Student: The target is a UBC core domain-containing protein from Neocallimastigaceae. What chemical problem does its site pose?

Tutor: The site is mostly an exposed helix bearing isoleucines, a valine and tyrosines, with charged side chains toward one end. A binder has to cover a greasy, uneven surface while accommodating polar groups that would otherwise be in water. All the structures and binding effects here are inferred by computation, not seen in experiments.

Student: These are the sequences.

Target: MSNLCISRLIEERNQLKRDSIPGFKVGPLKTPDGNYDILNWEAYIPGSRGTSWDGGIFKLNLKFSKDYPLKPPRCTFNPPVFHPNVYLSGDVCLSILNEYEDWKPSISIRDILIGIQCLLNEPNLDSPAQHAAYILCQQDRMEYEKKLMIQARVIYIYIYIYI

Starting binder: MKKLSEKEQKILMEGLTEGLIAILESKKSDEEAEKLAKLFFKLLRYLEEYMPDDVFDKFLDKLIKIIEKKRRKQ

Predicted starting complex, target first:
Amino acid sequence: MSNLCISRLIEERNQLKRDSIPGFKVGPLKTPDGNYDILNWEAYIPGSRGTSWDGGIFKLNLKFSKDYPLKPPRCTFNPPVFHPNVYLSGDVCLSILNEYEDWKPSISIRDILIGIQCLLNEPNLDSPAQHAAYILCQQDRMEYEKKLMIQARVIYIYIYIYI
Amino acid sequence: MKKLSEKEQKILMEGLTEGLIAILESKKSDEEAEKLAKLFFKLLRYLEEYMPDDVFDKFLDKLIKIIEKKRRKQ
């Protein structure tokens, strides 16, 4: 039985292998028995050069439902990221990841990863998800940026040990 | 609680530095690496909260240099 979700994800995996996103890593998780879980992916998103995220590498889990691509994946930073549009759980709040806002089936995993990278340095203060980050970003931008630069190094150390 | 003496700061920074070196030089399973990474991250977050910002910032730079030195050998 063909499955639109599975065939779409396999096609996207093949496209990303042929034409990788510079600096990113992305693919389905490997199961304990050595197979791949096509519905659960991980990605590593570099912080944009020249920003307070620079030098950081941020791990994102993408969980696809069987309704993909009609419904977006759930995207979660692990470890969670200090950012106004990231919930304390690590879940990313972004309009293109919301079925009832700007999600479209034509949006690729590539588009999602680049969009999340851009979100890091372009927070949407109309859609706060994390109160402490939202308040600090609004009230003390210098201290916010210092906290981001510290975070980038702390998370980089974690990711390096993890890998 | 945000009270670490300078002596306590030094002991903890030295312990985490030696811990990082040991982690990076050991062979470990994926499960062991995940557990160690999570523990190290938790301890580092604690030090961030309990140390002056300038001391912690310099400590992070030291840890990054250790990682970068290891990467050159690989």
């Amino acid at each position: 039985m063909s499955n639109l979700c599975i065939s779409r994800l396999i096609e996207e995996r093949n496209q990303l292998k042929r034409d990788s996103i510079p600096g990113f890593k992305v693919g389905p998780l490997k199961t304990p028995d050595g197979n791949y879980d096509i519905l659960n992916w991980e990605a590593y998103i570099p912080g944009s050069r020249g920003t307070s995220w620079d030098g950081g590498i941020f791990k994102l889990n993408l969980k696809f439902s069987k309704d993909y691509p009609l419904k977006p994946p759930r995207c979660t930073f692990n470890p969670p990221v200090f950012h106004p549009n990231v919930y304390l759980s690590g879940d990313v709040c972004l309009s293109i990841l919301n079925e009832y806002e700007d999600w479209k089936p034509s949006i690729s995993i590539r588009d999602i990863l680049i969009g999340i990278q851009c979100l890091l340095n372009e927070p949407n203060l109309d859609s706060p998800a994390q109160h402490a980050a939202y308040i600090l970003c609004q009230q003390d931008r210098m201290e916010y940026e210092k906290k981001l630069m510290i975070q980038a190094r702390v998370i980089y150390i974690y990711i390096y040990i993890y890998i | 609680m945000k009270k670490l003496s300078e002596k306590e700061q030094k002991i903890l920074m030295e312990g985490l530095t030696e811990g990082l070196i040991a982690i990076l030089e050991s062979k470990k399973s994926d499960e062991e690496a995940e557990k160690l990474a999570k523990l190290f991250f938790k301890l580092l977050r604690y030090l961030e909260e309990y140390m002056p910002d300038d001391v912690f910032d310099k400590f992070l730079d030291k840890l990054i240099k250790i990682i970068e030195k290891k990467r050159r050998k690989q």

How does the binder sit?

Tutor: It is a 74-residue minibinder that lays its second and third helices along the target's helix, with some help from its first. Each variant is compared with the working design, meaning the best one so far.

Student: What does E68D, in the binder's third helix, do?

Tutor: Predicted affinity is essentially unchanged. Glu68 hydrogen-bonds to the target's Tyr156, and the shorter aspartate does too, so either reach appears adequate. The working design keeps Glu68.

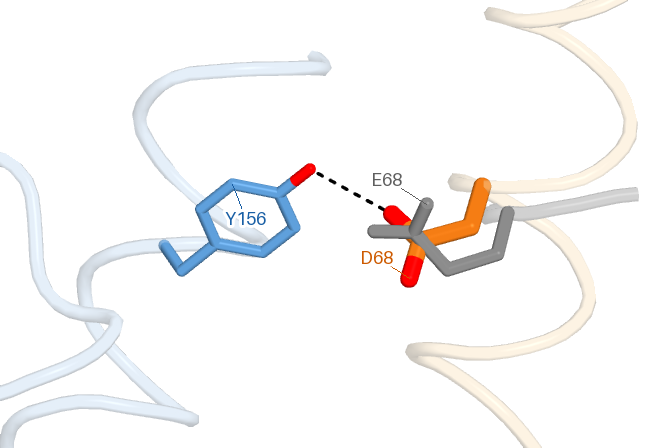
E68D beside the target's Tyr156, with the old side chain in gray, the new one in orange and target residues in blue. Dashes in these pictures mark polar contacts in a single prediction; the description keeps to bonds found in a majority of the models.

Student: And A37V, in the second helix?

Tutor: It comes out behind in the prediction. Ala37 nestles against the target's Tyr158, Ile161 and Tyr162, whereas valine holds only Ile161. The binder's Phe41 also shifts from the target's Pro79 toward Ile157 and Ile161. The helices probably approach too closely here for a branched side chain, so alanine stays.

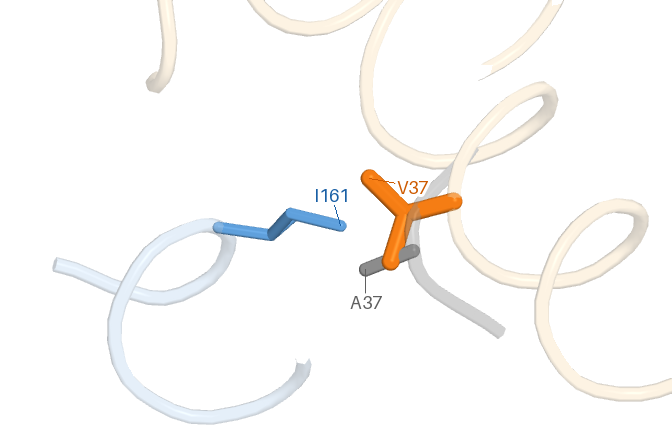
A37V near the target's Ile161, with the old binder laid onto the new pose.

Student: What about R71Q, late in the third helix?

Tutor: The prediction has it about level. Like arginine, glutamine hydrogen-bonds to the target's Tyr156 and lies against Tyr160. The positive charge seems dispensable, but with nothing gained, Arg71 remains.

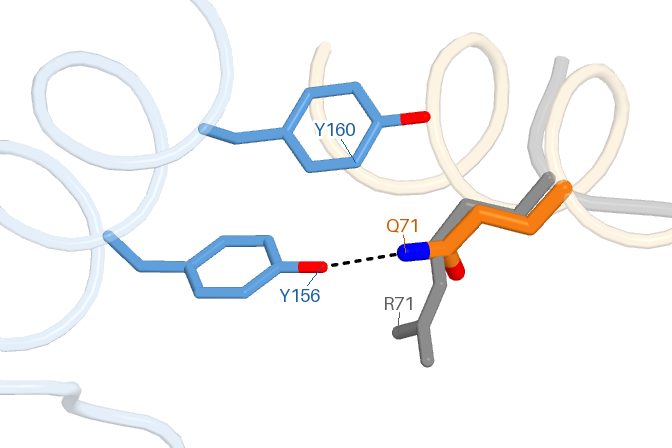
R71Q with the target's Tyr156 and Tyr160.

Student: Back at position 37, how does A37L fare?

Tutor: Predicted affinity falls sharply. The variant has no reliable modelled arrangement on the target, so its contacts cannot be read. Together with valine, it suggests that the space among the target's Tyr158, Ile161 and Tyr162 suits only a small residue. Ala37 is retained.

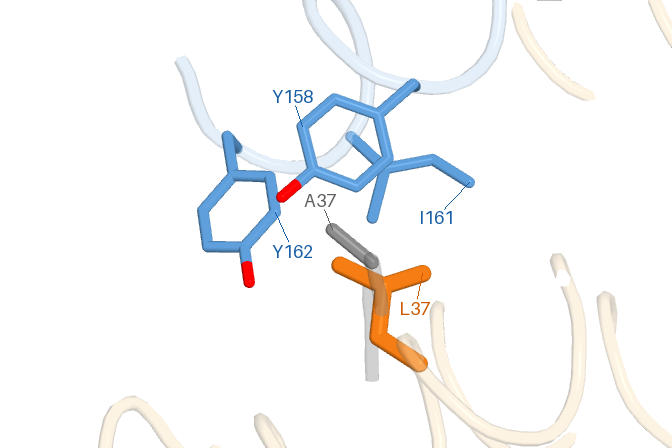
A37L with the target's Tyr158, Ile161 and Tyr162.

Student: L60I swaps isomers in the third helix. What happens?

Tutor: Predicted affinity falls. Leu60 spans the target's Ile150, Arg153 and Val154, while isoleucine trades Ile150 for Ile157. Branching next to the backbone changes the shape and is less favorable in a helix, and either effect could be responsible. Leucine stays.

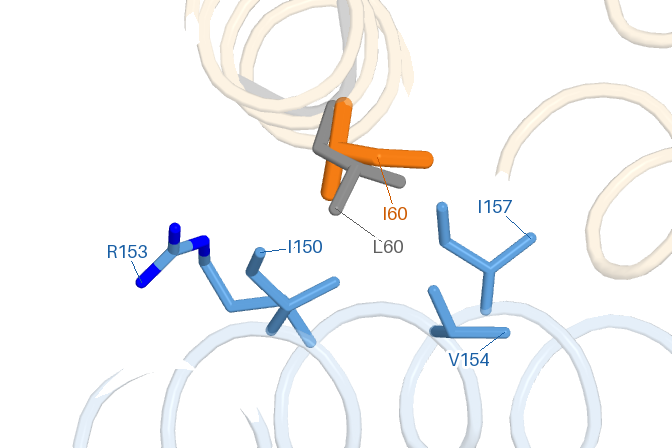
L60I among the target's Ile150, Arg153, Val154 and Ile157.

Student: What is the result of F40E, in the second helix?

Tutor: It comes out far behind in the prediction. Phe40 covers the target's Ile157 and Ile161, and glutamate retains only Ile161, although the binder's Glu48 settles onto Ile150. Replacing a broad ring with a charge on this oily patch probably costs both packing and hydration. Phe40 is kept.

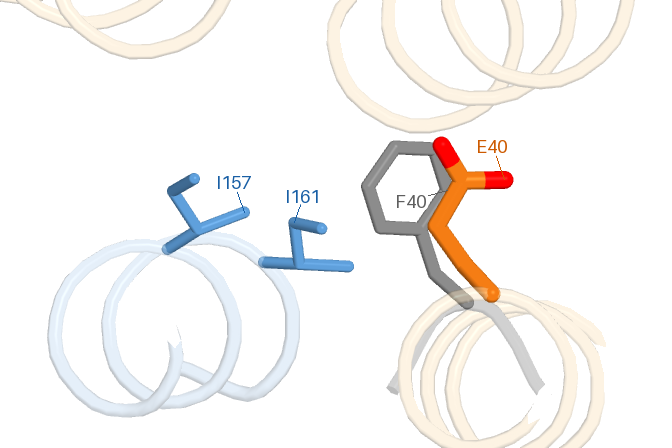
F40E against the target's Ile157 and Ile161.

Student: And R45H, further along that helix?

Tutor: There is little change in predicted affinity. Arg45 only grazes the target's Gln151 and Val154, and histidine just brushes Val154. Nearby, the binder's Phe41 picks up Ile157 and Ile161 while Ala37 and Phe40 lose some packing. Position 45 looks peripheral, and arginine remains.

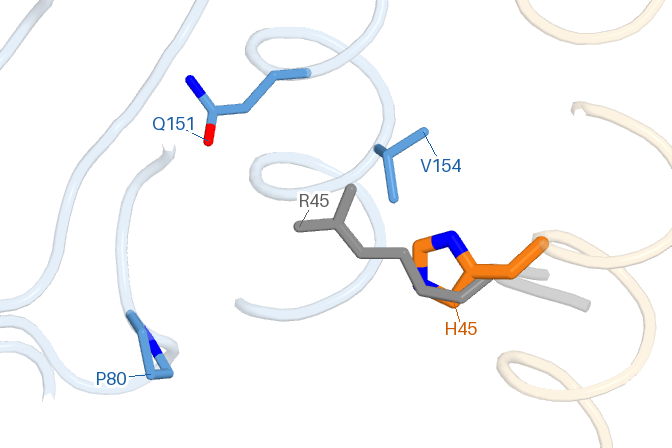
R45H near the target's Pro80, Gln151 and Val154.

Student: How about E48M, also in the second helix?

Tutor: This variant comes out behind in the prediction. Methionine does pack against the target's Ile150, which Glu48 only skims. However, the binder's Leu20 loses Ile161 and its Ala37 loses Tyr158, so a local gain need not improve the whole fit. Glu48 stays.

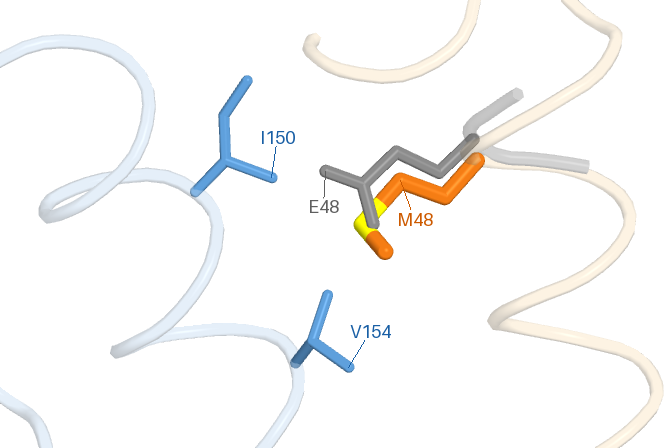
E48M with the target's Ile150 and Val154.

Student: What does I64P do in the third helix?

Tutor: Predicted affinity falls a long way, and no trustworthy bound structure emerges. Ile64 sits among the target's Arg153, Tyr156 and Ile157. Proline removes much of that side chain and cannot donate a backbone hydrogen bond, so it may disrupt the helix as well as the packing. Isoleucine is retained.

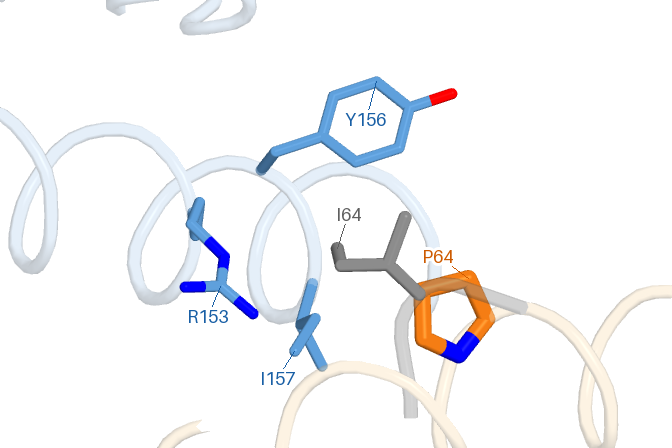
I64P with the target's Arg153, Tyr156 and Ile157.

Student: And its neighbor, with L63V?

Tutor: Valine comes out behind in the prediction. It still touches the target's Ile157, as leucine does, but the binder's Ile64 loses Tyr156. A shorter, branched residue may support this stretch of helix less well. The working design keeps Leu63.

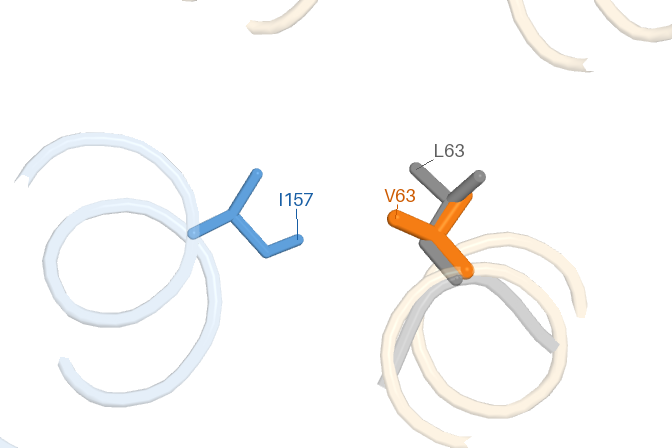
L63V beside the target's Ile157.

Student: What about F56M, early in the third helix?

Tutor: Predicted affinity holds roughly steady. Phe56 rests on the target's Ile150 and Val154, whereas methionine makes no lasting contact. The binder's Glu48 closes onto Ile150 and may compensate. The ring seems less important here than its contacts suggest, though it stays.

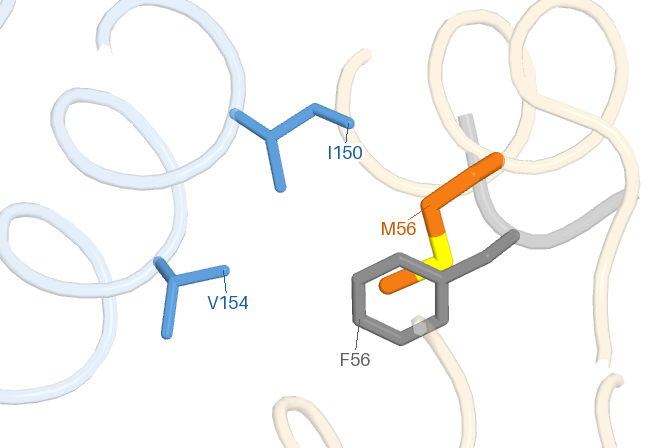
F56M near the target's Ile150 and Val154.

Student: How does E48A compare?

Tutor: Predicted affinity falls. Alanine gives up even the faint touch on the target's Ile150. Since methionine also does worse despite closer packing, glutamate's charge or polarity may be what matters, but the contacts do not show how. Glu48 is kept.

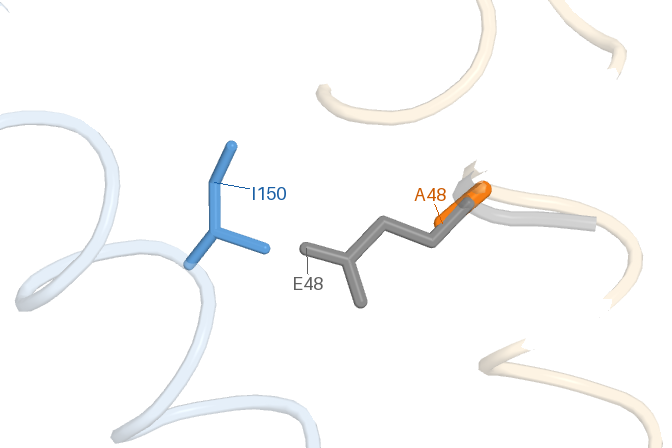
E48A near the target's Ile150.

Student: What happens with D57I, in the third helix?

Tutor: It comes out ahead in the prediction and becomes the working design. Asp57 forms a salt bridge with the target's Arg153, while isoleucine packs against that arginine, Met149 and Ile150. Elsewhere, the binder's Phe41 gains Ile157, Ile161 and Tyr162 as Glu34 and Ala37 lose contacts. Covering nonpolar surface, including arginine's carbon chain, plausibly outweighs an exposed charge pair, especially with the binder's Asp61 available to partner Arg153.

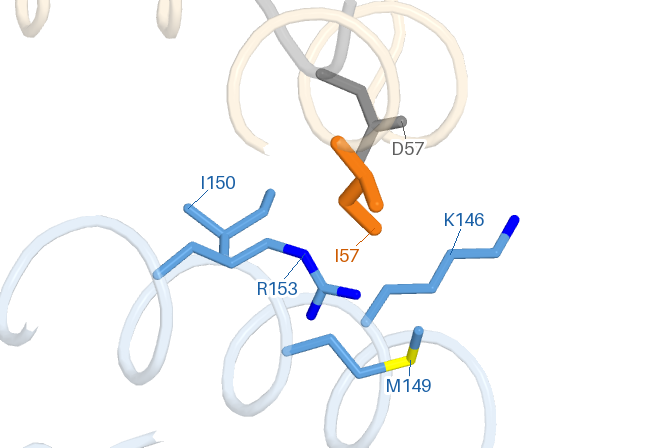
D57I with the target's Lys146, Met149, Ile150 and Arg153.

Student: With Ile57 in place, what does K28D do in the loop after the first helix?

Tutor: It comes out about even in the prediction. Lys28 hydrogen-bonds to the backbone of the target's Ile163, and aspartate has no stable contact. That bond apparently contributes little, but Lys28 remains.

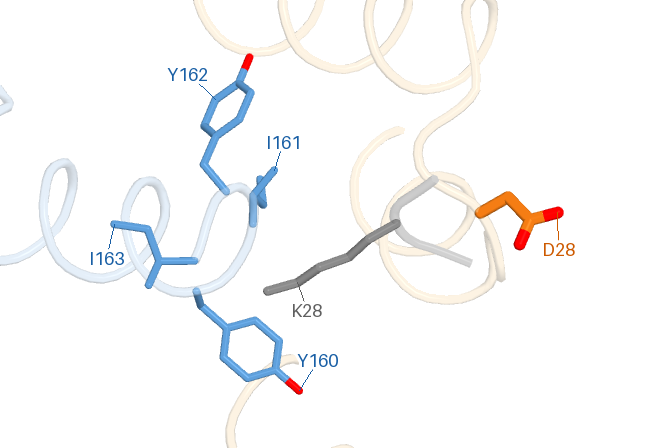
K28D near the target's Tyr160, Ile161, Tyr162 and Ile163.

Student: And L60V?

Tutor: Here predicted affinity falls. Valine keeps the target's Arg153 but loses Ile150 and Val154. The second helix also rearranges, with Glu34 and Ala37 regaining contacts and Phe41 shedding some. Both valine and isoleucine branch at the first side-chain carbon and miss Ile150, which suggests that leucine's shape fits better. Leu60 stays.

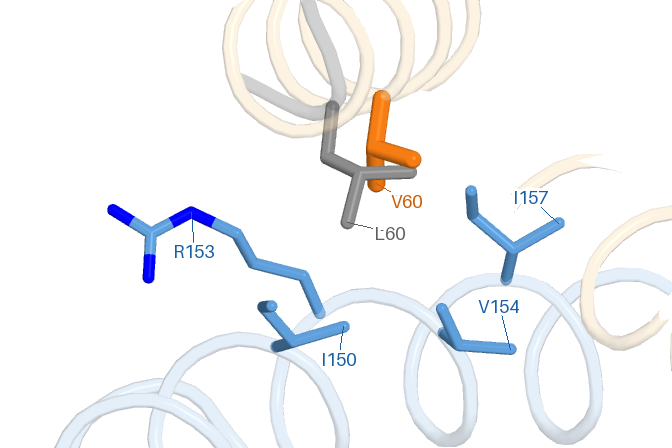
L60V among the target's Ile150, Arg153, Val154 and Ile157.

Student: What about K28L in the loop?

Tutor: Leucine comes out behind in the prediction. The bond to the target's Ile163 disappears, but aspartate loses it without penalty, so that is unlikely to be the cause. The binder's Leu24 leaves Tyr160 and Phe41 leaves Ile157 and Ile161, while Glu34 and Ala37 regain contacts. Perhaps this loop needs a polar residue to sit well. Lysine is retained.

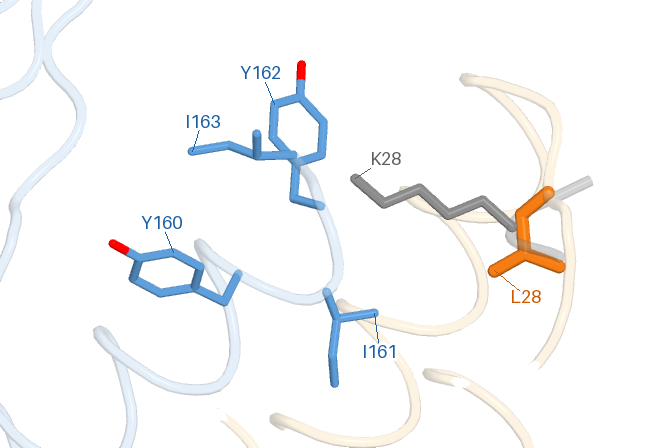
K28L near the target's Tyr160, Ile161, Tyr162 and Ile163.

Student: How does F41M, in the second helix, fare?

Tutor: Predicted affinity rises, and Met41 joins Ile57 in the working design. Phe41 now lies on the target's Ile157, Tyr158, Ile161 and Tyr162, whereas methionine reaches Pro79, Val154 and Tyr158. The binder's Ala33 and Glu34 gain Tyr162, and Ala37 regains Tyr158. Some packing goes, including Leu24 on the target's Tyr160 and Ile57 on Met149. A slimmer, flexible chain probably lets the second helix seat more closely.

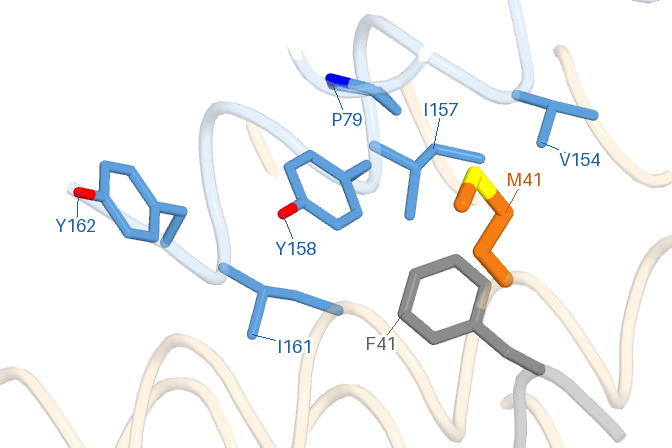
F41M with the target's Pro79, Val154, Ile157, Tyr158, Ile161 and Tyr162.

Student: And R71K, in the third helix?

Tutor: Predicted affinity hardly moves. Lysine still lies against the target's Tyr160 but drops the hydrogen bond to Tyr156. As glutamine is also tolerated, neither that bond nor the charge seems essential by itself. Arg71 stays.

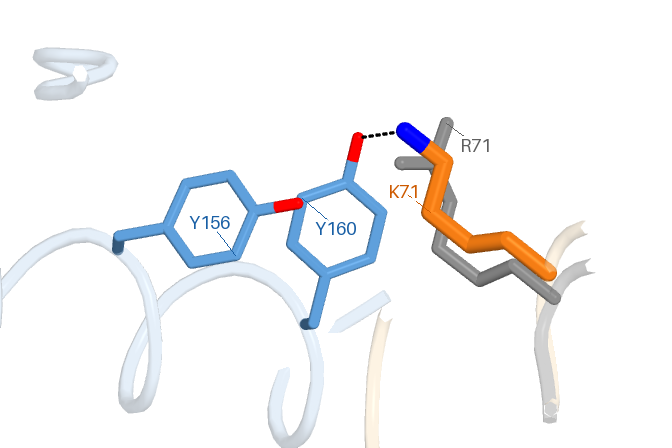
R71K with the target's Tyr156 and Tyr160.

Student: Which design is best overall?

Tutor: The one carrying F41M/D57I. It comes out far ahead of the start in the prediction, and its interface is modelled with confidence.

Final binder: MKKLSEKEQKILMEGLTEGLIAILESKKSDEEAEKLAKLFMKLLRYLEEYMPDDVFIKFLDKLIKIIEKKRRKQ

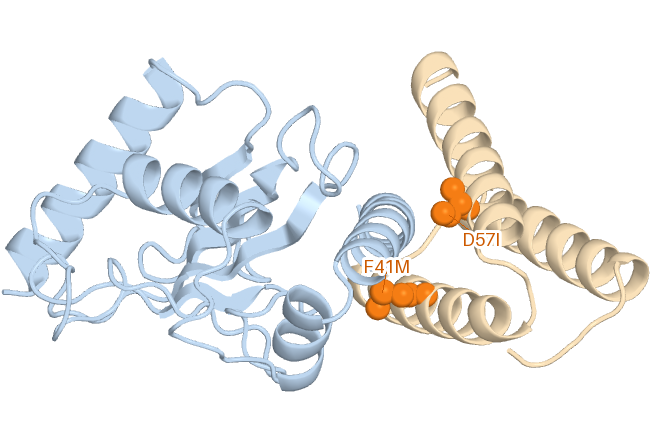
The whole final complex, with the target in pale blue, the binder in pale orange and the side chains changed by F41M/D57I as orange spheres.

Student: So what does this target want from a binder?

Tutor: The predictions favor well-fitted nonpolar side chains along its helix, from Ile150 to Tyr162. On the binder's second helix, that means a small Ala37 against the target's tyrosines, a broad Phe40 over Ile157 and Ile161, and a flexible Met41 reaching toward Pro79. On the third, it means Ile57 on the target's Ile150 and Arg153, followed by Leu60, Leu63 and Ile64 along the stretch to Ile157.

Around that core, the binder's Asp61 pairs with Arg153 in the model, and glutamate is favored at 48. Binder positions 45, 56, 68 and 71 tolerate the alternatives tried, and 28 accepts either charge. The predictions argue against extra bulk at 37, an acid at 40, proline at 64, branching next to the backbone at 60 or 63, and nonpolar replacements at 28 or 48.